Scientist: The target is an RNA polymerase sigma-70 ECF-like HTH domain-containing protein from a Verrucomicrobiota bacterium, possibly just one domain of it: MINYAVARHRLKRGGSDPLRLTLEFYDSRKIDVTALDQALQALETLDARQARIVELRFFAGLTVEETAELLEISPATVKRDWTVAKIWLRRELSAN

The starting design is a 64-residue minibinder: MPSLEDVLRLNFELADIVAEAYRNMPPPERRRRRRPILRAIRAIRRIFRRLLRRAARAQRRRQR

The predicted pose of the binder on its target:
Amino acid sequence: MINYAVARHRLKRGGSDPLRLTLEFYDSRKIDVTALDQALQALETLDARQARIVELRFFAGLTVEETAELLEISPATVKRDWTVAKIWLRRELSAN
Amino acid sequence: MPSLEDVLRLNFELADIVAEAYRNMPPPERRRRRRPILRAIRAIRRIFRRLLRRAARAQRRRQR
């Protein structure tokens, strides 16, 4: 879900407005943008590294390899943490 | 006052610019610039959180 939104945002800078398509996706799923931001803040208090990975992968659209390079950790660690963070965020956003 | 859509658009556009700049750096420069780039992305997130709170509060009042 979060990966899908990031991919759409990165994919269409030249054709359709990817931000508009991303916002329409969130609206149709009834995702509260404030709840997303609050969930990311909560994740930061729980695990700062996972929060950083989400920020880089989700908001900045960096690949696993780019994220690993930037944070000075292995790509395997990025993949694991990203998977755990996505599961946590999905659950946190569903509780609202 | 900016809408929630405007805030999201601004956040993604700024983060994308920084990410693209990082991606286009030669490898030695990318290594030297890792911390400034991370700091820039984190600064963009702080600004986004501020604007998001203001926009959400204003929108909530209008829905009353």
């Amino acid at each position: 879900m979060i990966n899908y939104a990031v991919a759409r945002h990165r994919l269409k800078r030249g054709g359709s407005d990817p931000l508009r398509l991303t916002l329409e996706f969130y609206d149709s799923r009834k995702i509260d943008v404030t709840a997303l931001d609050q969930a990311l803040q909560a994740l930061e208090t729980l695990d700062a590294r996972q929060a950083r990975i989400v920020e880089l992968r989700f908001f900045a659209g960096l690949t696993v390899e780019e994220t690993a390079e930037l944070l000075e950790i292995s790509p395997a660690t990025v993949k694991r943490d990203w998977t755990v963070a996505k599961i946590w965020l999905r659950r946190e956003l569903s509780a609202n | 006052m900016p809408s929630l859509e405007d805030v999201l658009r601004l956040n993604f556009e700024l983060a994308d610019i920084v990410a693209e700049a990082y991606r286009n750096m030669p490898p030695p420069e990318r290594r030297r610039r890792r911390r400034p780039i991370l700091r820039a992305i984190r600064a963009i997130r702080r600004i986004f959180r501020r604007l998001l709170r203001r926009a959400a509060r204003a929108q909530r009042r209008r829905q009353r």

How does it sit on the target?

Colleague: The model finds no reliable placement for it. Every structure here, and every gain, loss or tie, is a computational estimate rather than a measurement. Each mutant is compared with the baseline, the best design so far.

Scientist: What does L38W do, in the binder's second helix?

Colleague: L38 has no dependable contacts, and the swap is predicted to impair binding. The pose stays uncertain with tryptophan, so contacts offer no explanation.

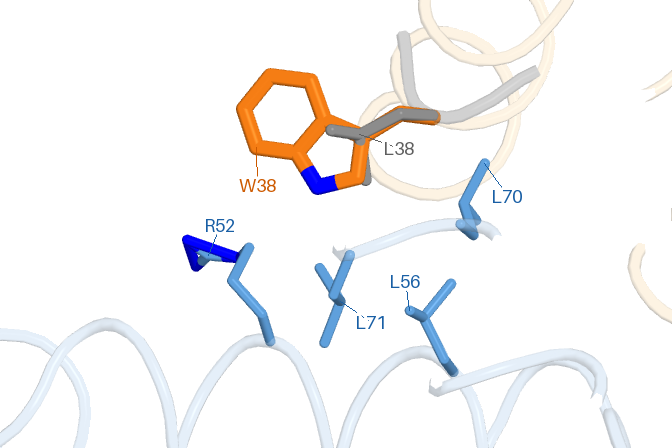
L38W is shown with the old side chain gray, the new one orange, and target residues R52, L56, L70 and L71 blue. In every panel, a dashed line is a polar contact in that particular model; the description keeps to bonds found in a majority of the models.

Scientist: And reversing a charge on that helix with R34E?

Colleague: R34 has no clear partner. The mutant comes out behind in the prediction, still without a settled position.

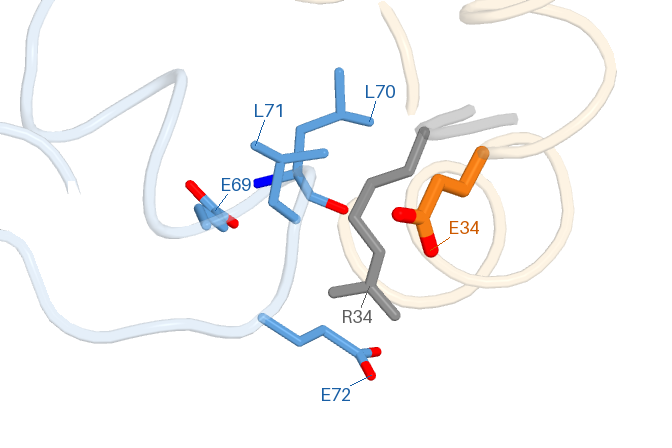
R34E is shown with target residues E69, L70, L71 and E72.

Scientist: What about R42Q, further along?

Colleague: R42's contacts are uncertain too. Predicted binding is about the same, so the baseline stays. The neutral glutamine rests against target R52, with no evident benefit.

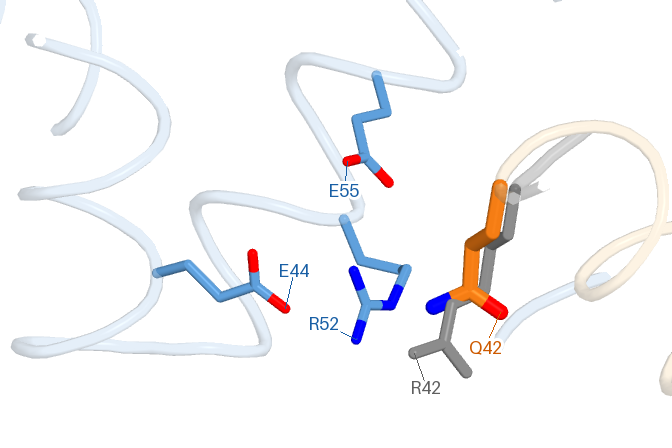
R42Q appears with target residues E44, R52 and E55.

Scientist: A56Y, toward that helix's end?

Colleague: A56 cannot be placed against the target, and the swap is expected to hurt. Neither can the larger tyrosine, leaving the cause open.

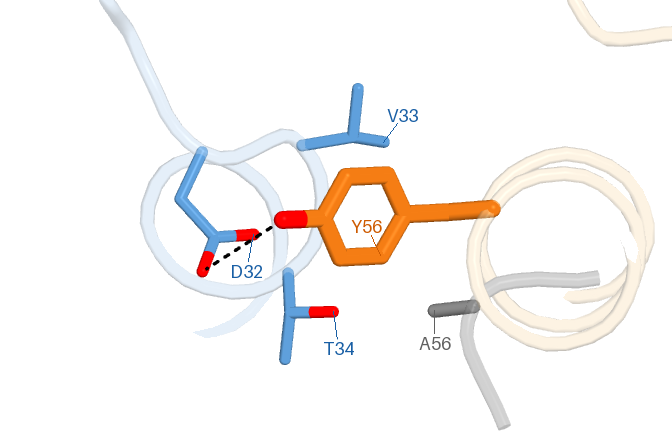
A56Y is drawn with target residues D32, V33 and T34.

Scientist: How does Y22N fare, in the first helix?

Colleague: Y22 has no trustworthy contacts, and replacing it is a predicted loss. Asparagine gives up the aromatic ring, but no reliable pose shows whether that matters.

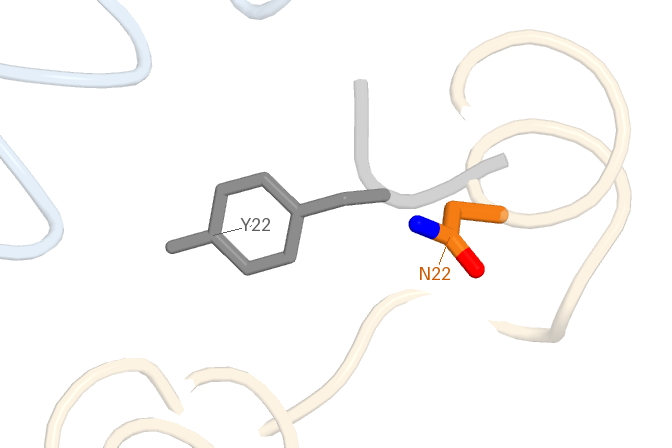
Y22N is shown with the old binder laid onto the new pose.

Scientist: Back at binder position 34, what about R34H?

Colleague: The arginine again has no defined partner, and the mutant is less likely to bind, by the model. Histidine, like glutamate, leaves the placement unresolved.

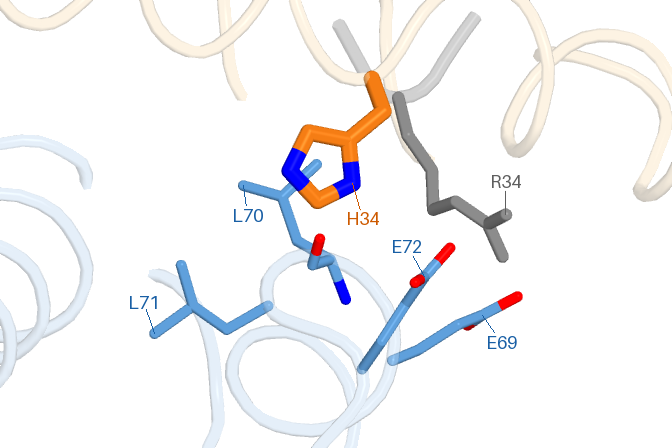
R34H is shown with target residues E69, L70, L71 and E72.

Scientist: And A15H, in the first helix?

Colleague: A15 has no assignable contacts. The swap brings a large predicted gain and becomes the baseline. H15 lies against target F59 and A60, and the binder now has a defined pose. The ring probably fills space that alanine's methyl group cannot reach.

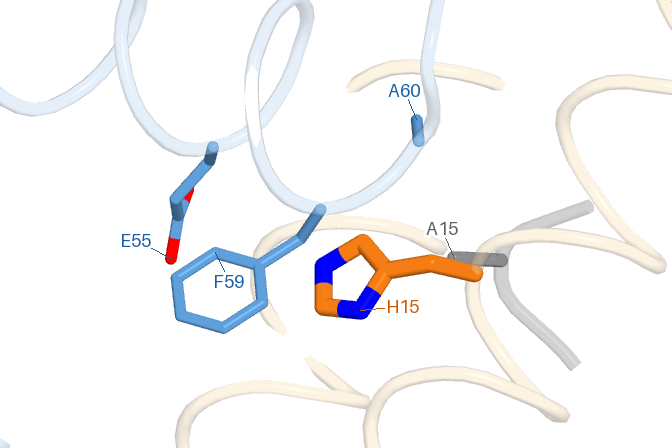
A15H appears with target residues E55, F59 and A60.

Scientist: With H15 in place, what does F12K do, one turn away?

Colleague: F12 sits against target F58 and F59. The mutant comes out far behind in the prediction. K12 only grazes target L19 and T22. Binder L38 gains target L56, but binder D16, A19 and I41 lose their contacts with target H9, A60 and E55. A charged chain seems a poor substitute in an aromatic cluster.

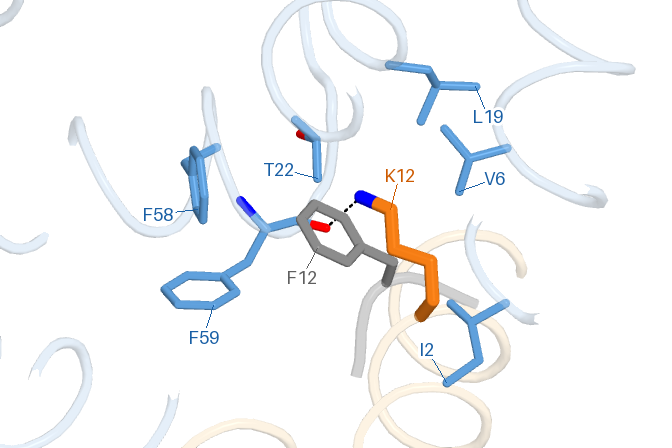
F12K is drawn with target residues including L19, T22, F58 and F59.

Scientist: What about L52M, in the second helix?

Colleague: Binder L52 touches target V33 and D37. The swap is predicted to impair binding. Methionine keeps only V33, suggesting that branched leucine fits this spot better than a flexible, unbranched chain.

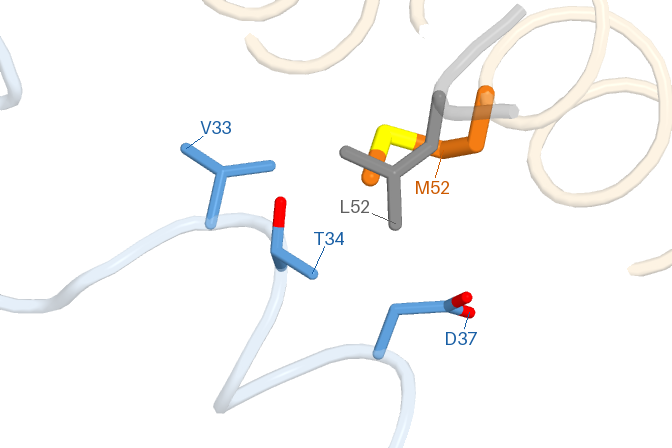
L52M is shown with target residues V33, T34 and D37.

Scientist: And I41L, on the same helix?

Colleague: I41 leans on target E55 and L56. The result is a large predicted loss. Leucine keeps only L56, and binder F48 leaves target D37, although binder N11 reaches target F59 and binder D16 forms a salt bridge with target R13. Moving the side chain's branch point may alter how the whole helix sits.

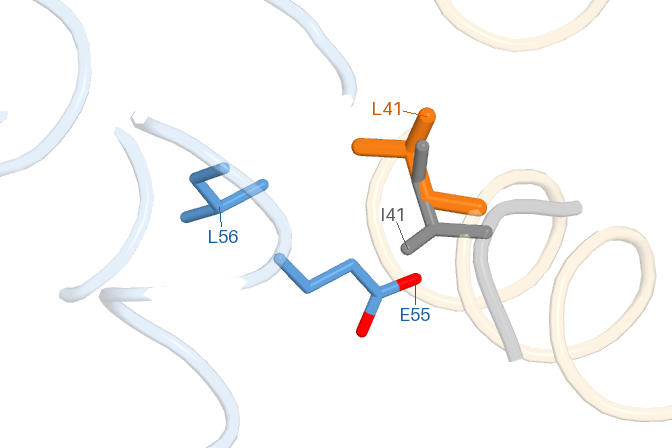
I41L appears with target residues E55 and L56.

Scientist: How about R23K, in the first helix?

Colleague: R23 hydrogen-bonds to the backbone of target loop residue G61, touches target L62 and E66, and forms a salt bridge with E66. Predicted binding hardly changes, so arginine stays. Lysine still touches L62 and E66, but lacks both polar links and sits near the target's positive R13. Binder Y22 also loses E66. The contacts don't explain why this costs so little.

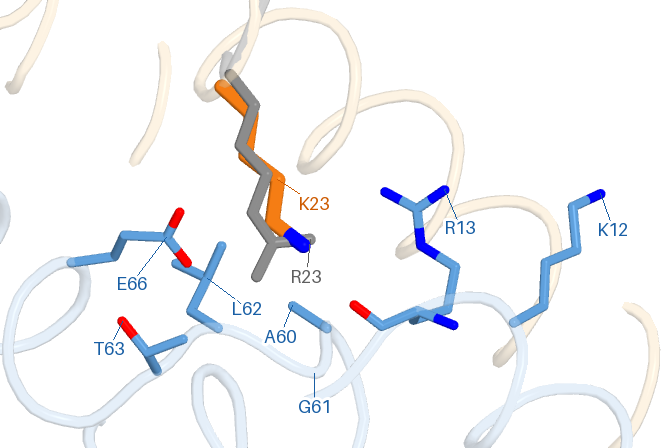
R23K is drawn with target residues including R13, G61, L62 and E66.

Scientist: What happens with F12M?

Colleague: This removes the ring that meets target F58 and F59, and is expected to hurt badly. M12 instead contacts target R8, P18, L19 and T22, with a backbone hydrogen bond to R8. Other contacts appear along the first helix, but binder L4, D16 and A19 lose target V33, H9 and A60. Hydrophobicity alone apparently cannot replace the ring.

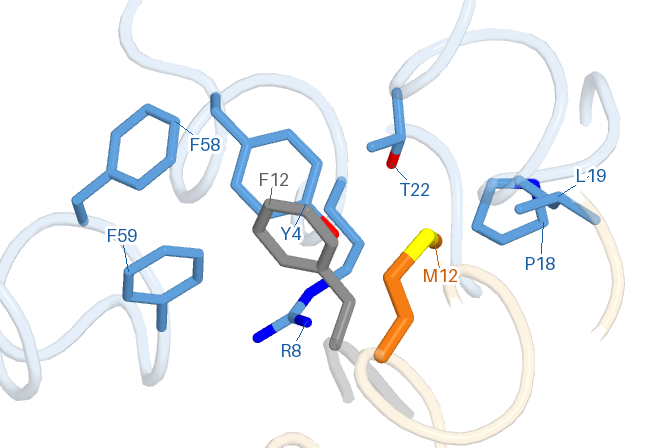
F12M is shown with target residues including R8, P18, L19, T22, F58 and F59.

Scientist: And R42D, in the second helix?

Colleague: In this baseline, binder R42 sits close to target R52, positive beside positive. The swap is predicted to improve binding and is carried forward. D42 forms a salt bridge with R52, while binder R49 trades a hydrogen bond to target Q41 for a salt bridge with target E44. Turning repulsion into attraction probably helps, even though binder R45 now approaches R52. Neutral glutamine, tried on the starting design, cannot form that bridge.

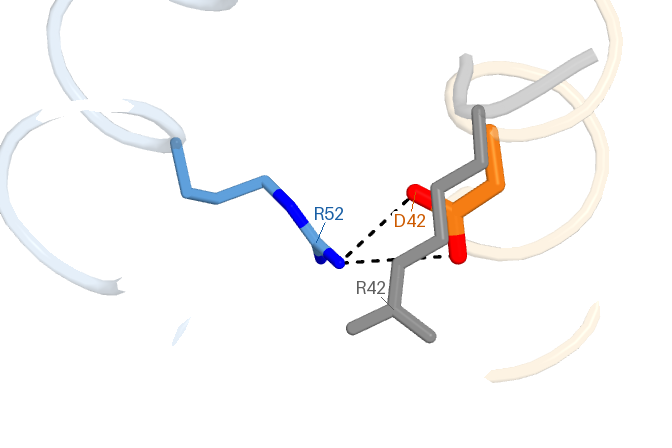
R42D appears with target residue R52.

Scientist: What does F12K do on this baseline?

Colleague: Here F12 touches target V6, H9, F58 and F59. The mutant is far less likely to bind, by the model. Lysine meets only target P18, the pose shifts, and binder H15 and F48 lose target E55 and D37, despite some new contacts elsewhere. Again, the ring appears to anchor the helix.

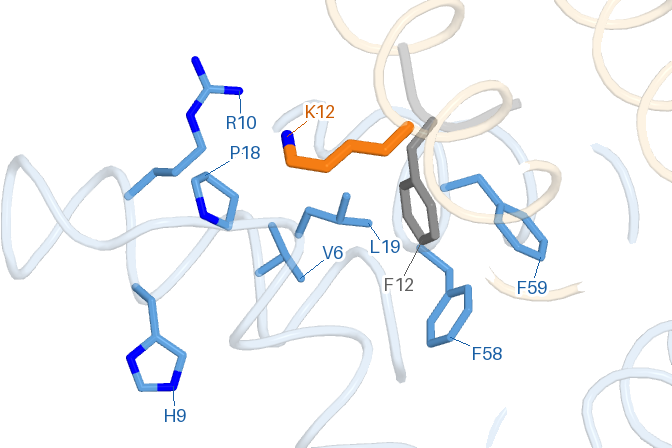
F12K is drawn with target residues including V6, H9, P18, F58 and F59.

Scientist: How about E5F, early in the first helix?

Colleague: E5 lies against target M1 and I2. The prediction is about level, so the baseline stands. Phenylalanine finds no stable partner, which may be why the added hydrophobic surface earns nothing.

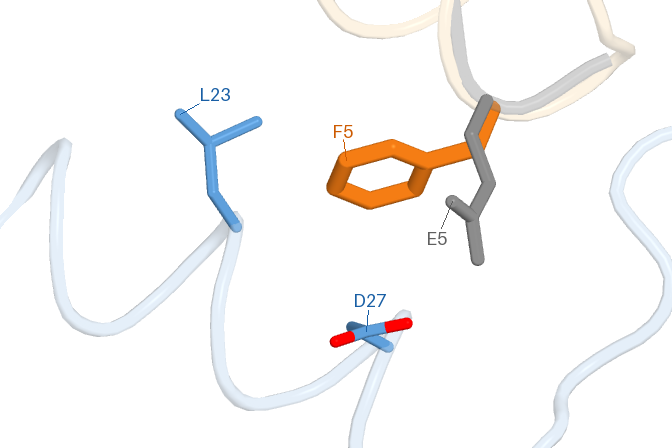
E5F is shown with target residues L23 and D27, with the old binder laid onto the new pose.

Scientist: And next door, L4P?

Colleague: L4 only brushes target V33 and T34. This mutant comes out ahead in the prediction and becomes the baseline. Binder P4 and E5 both settle against target V33, and binder Y22 regains target E66. Binder R23 is no longer close to target R13, while binder F12 loses target H9. Proline is often tolerated in a helix's first turn, and its rigidity may steady this end against V33.

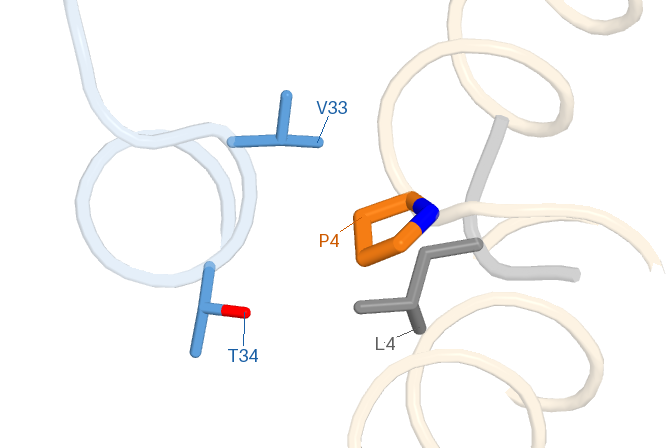
L4P appears with target residues V33 and T34.

Scientist: Which design is best overall?

Colleague: The one carrying A15H, R42D and L4P, which has a confidently modelled interface and is predicted to bind far better than the start: MPSPEDVLRLNFELHDIVAEAYRNMPPPERRRRRRPILRAIDAIRRIFRRLLRRAARAQRRRQR

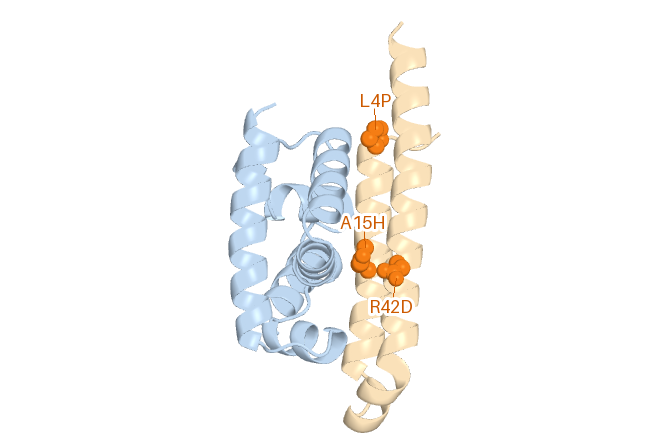
The whole final complex is shown with the target pale blue, the binder pale orange, and side chains that differ from the start as orange spheres.

Scientist: So what does this target want from a binder?

Colleague: The predictions favor rings on the binder's first helix: phenylalanine at 12 against target F58 and F59, and histidine at 15 against target F59 and A60, with a hydrogen bond to target E55. They also favor proline at 4 beside target V33. On the second helix, they favor an acidic residue at 42 facing target R52, isoleucine at 41 against target E55 and L56, and leucine at 52 against target V33 and D37.

Around these, binder arginines form modelled salt bridges with the target's acidic residues: R23 with E66, R30 with E69, R34 with E72, R45 with E55, and R49 with D37 and E44. Their individual worth is less certain, since lysine does about as well at 23.

The predictions argue against lysine or methionine at binder position 12, and against keeping a positive charge at 42. They also caution against treating similar hydrophobic side chains as interchangeable: methionine at 52 is expected to hurt, and leucine at 41 to hurt greatly.